The starting design is an 83-residue helical minibinder set against a tetratricopeptide repeat-containing protein from Aureispira, or possibly one domain of it.

Target sequence: MGLFNWFKKQNTEDLLELPTNQKNSFVSKANITQEKERSFSPQEIETIEHKVITLLNAKGEKAAINHACQLLKTGAYLQAVYAFQKIMDLLPAQKGLCENQIGAAYFFLHQYQDAFNHYLLSLEYNFDTKMLDYNLWEAAEAYFKITGDHSLVKIYLNRFPNGDFQQAAQELS

Starting design: MSKEELKEEKLEIIRKAHKEARKEIREIKKDEGLSNEEKREKIKKIVEAFIEIVKEYEDDDIFLFPYYVPLINFLLKKLLFDL

All structures and effects described here come from a structural model, so they are plausible predictions that no experiment has checked.

The binder lays its third helix across the target's helices. Near the beginning of that helix, F65 rests against target I65 and N66, while Y67 hydrogen bonds to target D128. In the middle, P70, L71 and F74 meet a largely aromatic surface formed by target Y134, W137 and F165. Toward the end, L76, K77, L80 and F81 gather around target F108. The first helix adds R15, R22 and R26, which reach target K130, D164 and Q167. All changes below are made in the binder.

## Variant 1: positions 59 and 77

Changing D to K at position 59 and K to Y at position 77 is expected to reduce affinity sharply. In the starting design, the backbone of loop residue D59 hydrogen bonds to target K62. Binder K77 lies along target F107 and F108, hydrogen bonds to Y119 and forms a salt bridge with E141. Tyrosine cannot supply that charge, and a lysine at 59 could repel target K62. The model cannot place this variant reliably, so its new contacts are unknown. Neither change is kept.

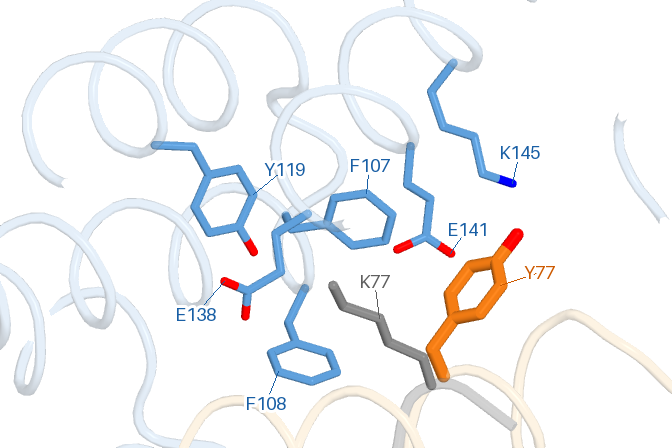
K to Y at position 77 near target F107, F108, Y119 and E141, with the variant laid onto the earlier pose (old side chain gray, new one orange, target residues blue). The close-ups each come from a single predicted structure, whose polar contacts are dashed; the text goes by what most predictions agree on, which may be fewer bonds.

## Variant 2: positions 26 and 77

With R to Y at position 26 and K to S at position 77, the modelled interaction gets much weaker. Y26 still leans on target Q167, as the arginine did. S77, however, only grazes target F108 and loses the links to Y119 and E141. Serine is short and uncharged, which makes position 77 the likelier cause. The starting design remains the best design so far.

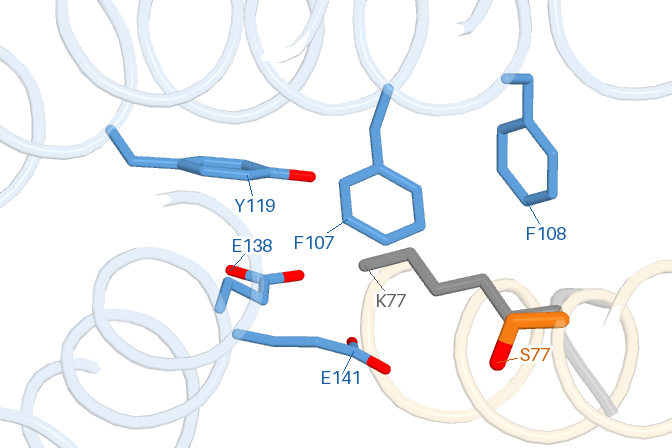
K to S at position 77, with target F107, F108, Y119 and E141.

## Variant 3: positions 69 and 76

Together, V to L at position 69 and L to F at position 76 are expected to enhance affinity. Both sit in the third helix and extend an existing contact. L69 keeps target Q101 and also reaches C69, while F76 keeps target F108 and adds K73. In the first helix, H18 now meets target F165 and R26 hydrogen bonds to Q167. The larger hydrophobic side chains probably fill the interface more fully, though their separate shares are unknown. This becomes the best design so far.

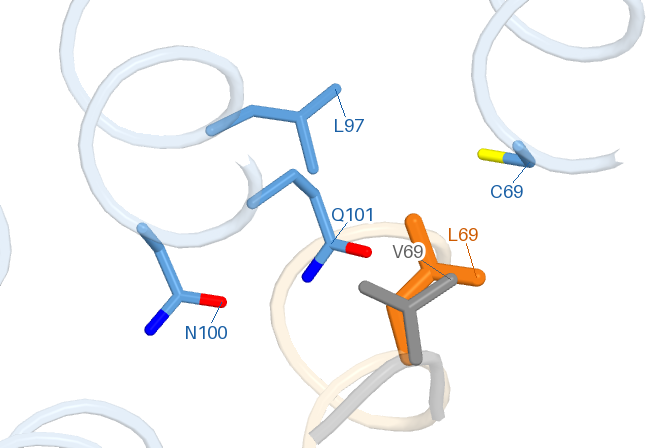
V to L at position 69, with target C69, L97 and Q101.

## Variant 4: positions 26 and 70

The next variant, R to M at position 26 and P to R at position 70, is expected to hurt considerably. M26 gives up the hydrogen bond to target Q167 and only brushes E171. Where the compact P70 sat against target Y134, arginine hydrogen bonds to N100 and N135 and pairs with E138. The binder also moves, and its H18 loses target F165. The new polar contacts may come at the cost of the overall fit, and both changes are dropped.

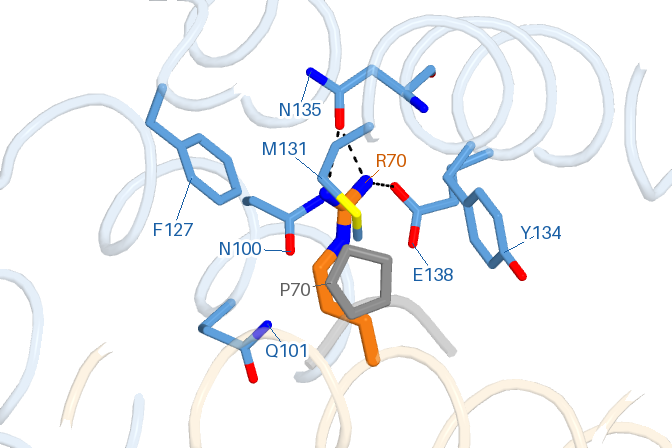
P to R at position 70, with target N100, Y134, N135 and E138.

## Variant 5: positions 58 and 67

A large drop in affinity is predicted for E to M at position 58 with Y to T at position 67. In the best design so far, E58 of the second helix has only a glancing contact with the target, and M58 has no lasting one. Y67 hydrogen bonds to target D128 and covers K130 and M131, whereas T67 retains only M131. Threonine seems too short to span this patch. Binder I62 and F65 also lose contacts, and the variant is set aside.

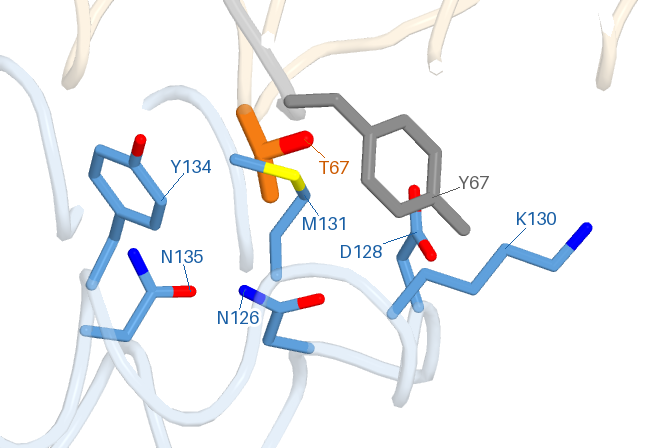
Y to T at position 67, with target D128, K130 and M131.

## Variant 6: positions 65 and 68

When F changes to K at position 65 and Y to T at position 68, the modelled interaction gets stronger. F65 lay against target K62, I65, N66 and L97. Lysine keeps I65 and hydrogen bonds to N66, which also gains a hydrogen bond from binder D60. This partly polar patch may suit a side chain with a hydrocarbon stem and a polar tip. Position 68 makes no persistent target contact either way, but an indirect effect cannot be excluded. Although some contacts go, including that of binder F76 with target K73, this is now the best design so far.

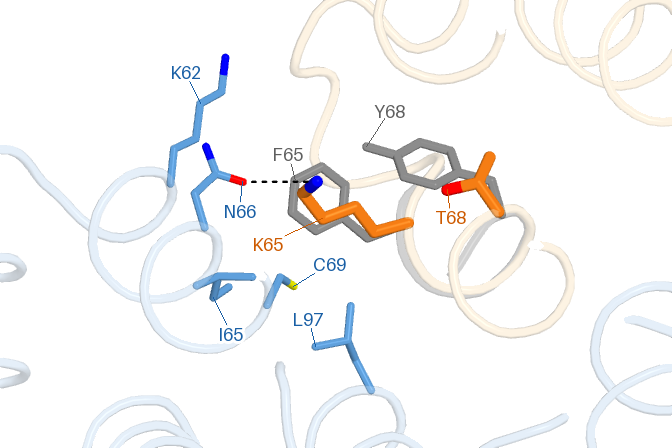
F to K at position 65 and Y to T at position 68, with target K62, I65, N66 and L97.

## Variant 7: positions 69 and 76

Changing L to R at position 69 and F to R at position 76 leaves predicted affinity about the same. R69 stays on target Q101 but loses C69. R76 keeps target F108 and adds hydrogen bonds to target Y77 and the backbone of L72 and K73. Arginine's long stem can stand in for some hydrophobic contact, and gains and losses may cancel. The best design so far is unchanged.

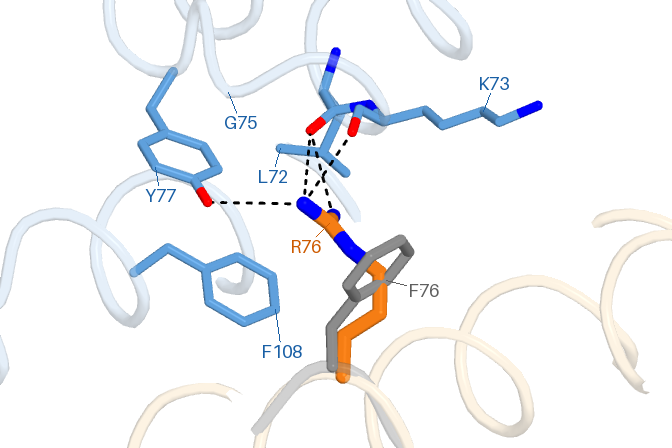
F to R at position 76, with target L72, K73, Y77 and F108.

## Variant 8: positions 69 and 74

The pairing of L to T at position 69 with F to L at position 74 is expected to hurt. T69 hydrogen bonds to target Q101 but no longer reaches C69. F74 spanned target W137, F165 and A168, and leucine misses A168. Both side chains shrink, and one added hydrogen bond apparently does not repay the lost packing. Neither is carried forward.

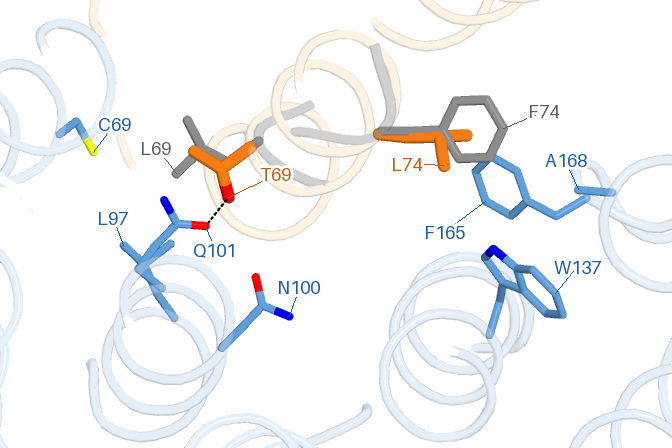
L to T at position 69 and F to L at position 74, with target C69, Q101, W137, F165 and A168.

## Variant 9: positions 59 and 69

D to G at position 59 and L to A at position 69 are expected to reduce affinity greatly. Neither residue at 59 holds a regular target contact, though glycine may loosen the loop, and neighbouring D60 loses its hydrogen bond to target N66. A69 loses target C69 and scarcely reaches Q101, probably leaving a gap. The variant is discarded.

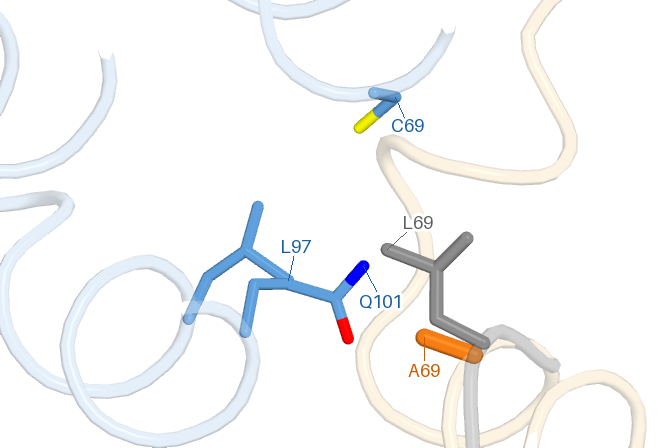
L to A at position 69, with target C69, L97 and Q101.

## Variant 10: positions 69 and 81

The modelled interaction becomes far weaker with L to I at position 69 and F to Y at position 81. I69 touches target C69 and K73 but leaves Q101. F81 nestled among target F107, F108, H110 and Y112, while Y81 makes only faint contact with K23 and F26 as the binder settles in a different position. The added hydroxyl may fit the original site poorly, or isoleucine's branching may disturb the helix's seating. Both changes are dropped.

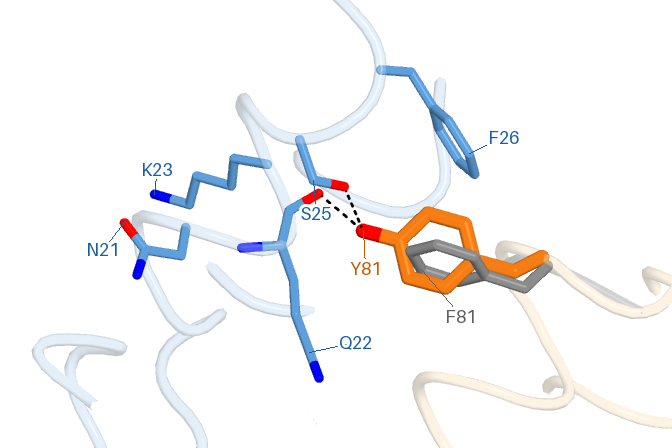
F to Y at position 81 near target K23 and F26, with the old binder laid onto the new pose.

## Variant 11: positions 60 and 74

Changing D to E at position 60 and F to W at position 74 is expected to reduce affinity. Loop residue D60 hydrogen bonded to target N66 and, through its backbone, to K62. The longer glutamate makes neither bond. W74 keeps target F165 but loses W137 and A168, suggesting that shape matters more than bulk here. The best design so far stands.

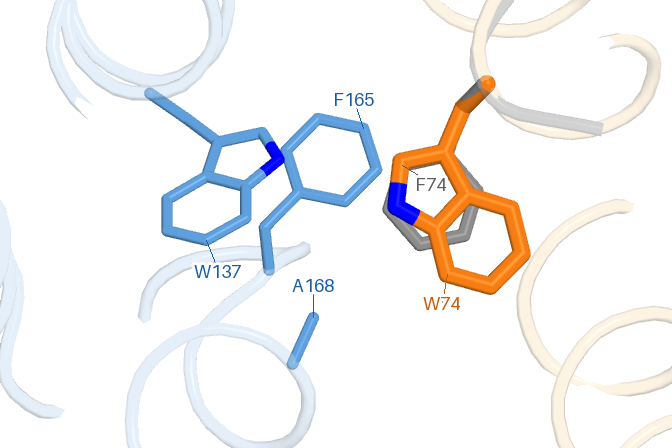
F to W at position 74, with target W137, F165 and A168.

## Variant 12: positions 66 and 69

With P to Y at position 66 and L to P at position 69, the modelled interaction gets weaker. Y66 keeps the proline's contacts with target L97 and M131, adds G96 and N100, and hydrogen bonds to N135. P69, though, loses target C69 and hardly meets Q101. Proline lacks a backbone NH, so moving it deeper into the helix may distort the turn. Any benefit of Y66 is unresolved, and neither change is kept.

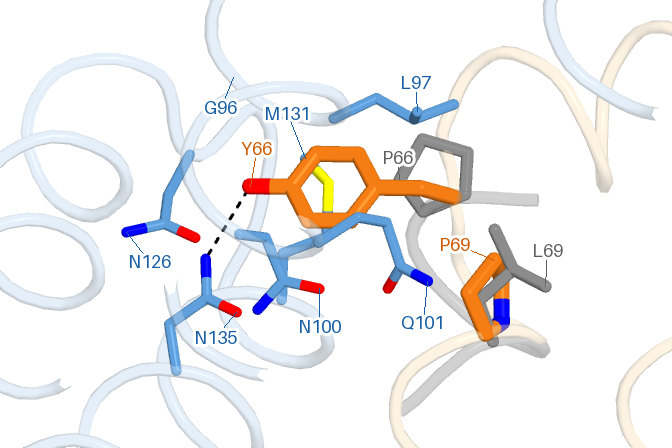
P to Y at position 66 and L to P at position 69, with target L97, N100, Q101, M131 and N135.

## Variant 13: positions 71 and 77

L to V at position 71 with K to N at position 77 is expected to hurt badly. L71 bridged target Y134 and F165, and valine has less reach. Asparagine lacks both the length and the charge that let K77 pair with target E141. These explanations are tentative, because the model finds no dependable placement for the variant. It is not carried forward.

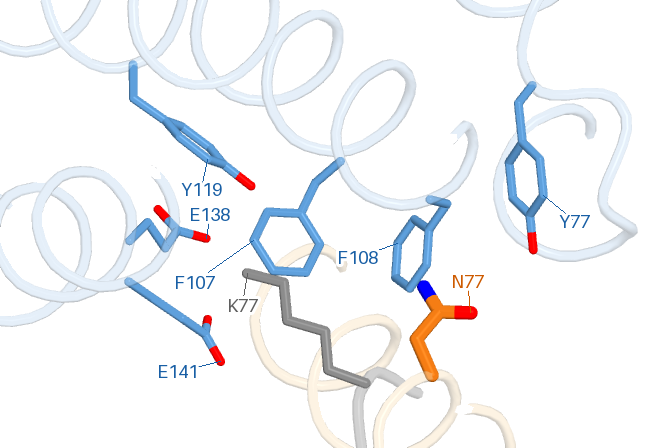
K to N at position 77 near target F107, F108, Y119 and E141, with the variant laid onto the earlier pose.

## Variant 14: positions 71 and 74

For L to H at position 71 and F to Y at position 74, the modelled interaction is much weaker. H71 hydrogen bonds to target Y134 but loses F165, and Y74 keeps target F165 and A168 but loses W137. Both changes bring polar groups to an aromatic surface, where shedding water may cost more than one hydrogen bond returns. The earlier residues stay.

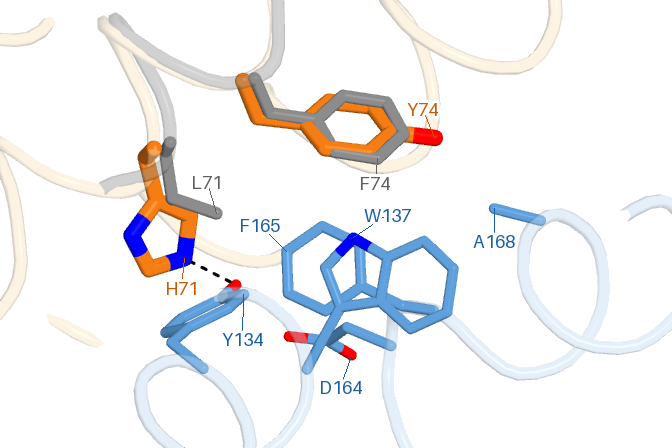
L to H at position 71 and F to Y at position 74, with target Y134, W137, F165 and A168.

## Variant 15: positions 67 and 80

Y to K at position 67 and L to V at position 80 are expected neither to help nor to hurt appreciably. K67 replaces the hydrogen bond to target D128 with a salt bridge, still covers K130 and M131, and reaches Y134. Unlike threonine, it appears long enough to do the tyrosine's job. V80 keeps the leucine's contact with target F108. With no clear gain, the changes are not adopted.

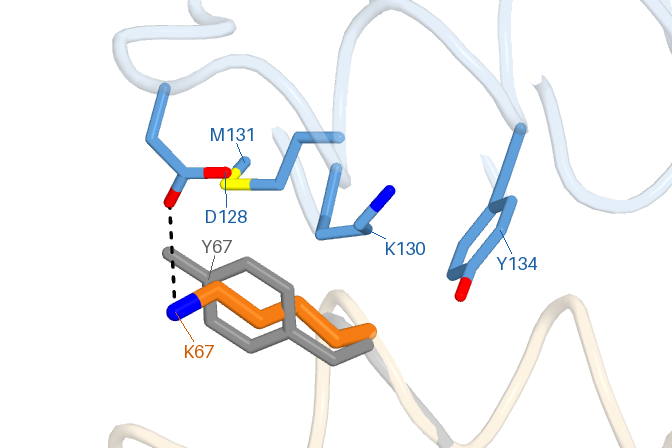
Y to K at position 67, with target D128, K130, M131 and Y134.

## What the target wants

The best design overall is variant 6, which carries K65, T68, L69 and F76 and is predicted to bind much more strongly than the starting design.

Final design: MSKEELKEEKLEIIRKAHKEARKEIREIKKDEGLSNEEKREKIKKIVEAFIEIVKEYEDDDIFLKPYTLPLINFLFKKLLFDL

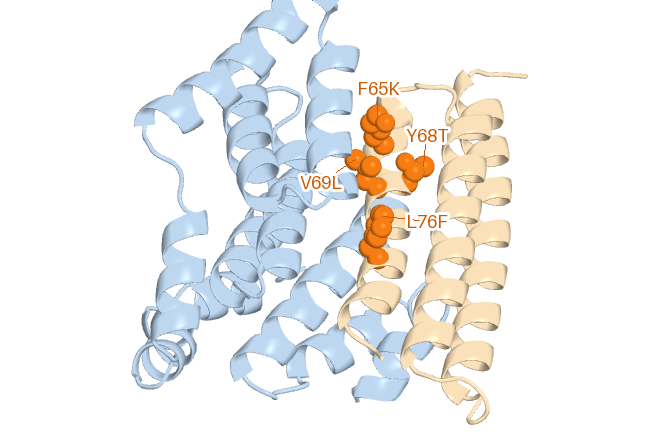
The final complex, with the target pale blue, the binder pale orange and the side chains that differ from the start as orange spheres.

The predictions favor an interface carried by the binder's third helix and supported by the arginines of the first. Since every variant pairs two changes, preferences at single positions are inferences. The most consistent is lysine at 77, lying across target F107 and F108 to reach Y119 and E141. Around it, the model prefers nonpolar P70, L71 and F74 against target Y134, W137 and F165, and F81 among target F107, F108, H110 and Y112.

Position 69 does best with leucine, which spans target C69 and Q101. Position 67 appears to need a long side chain that can bond to target D128, either tyrosine or lysine, while binder D60 and K65 suit target N66. There is more latitude around target F108, with phenylalanine or arginine at 76 and leucine or valine at 80.

The predictions argue against removing the charge at 77, placing small residues at 67 or 69, and putting polar groups at 71, 74 or 81. Extra hydrogen bonds offer little predicted benefit when they cost the close fit of this helix.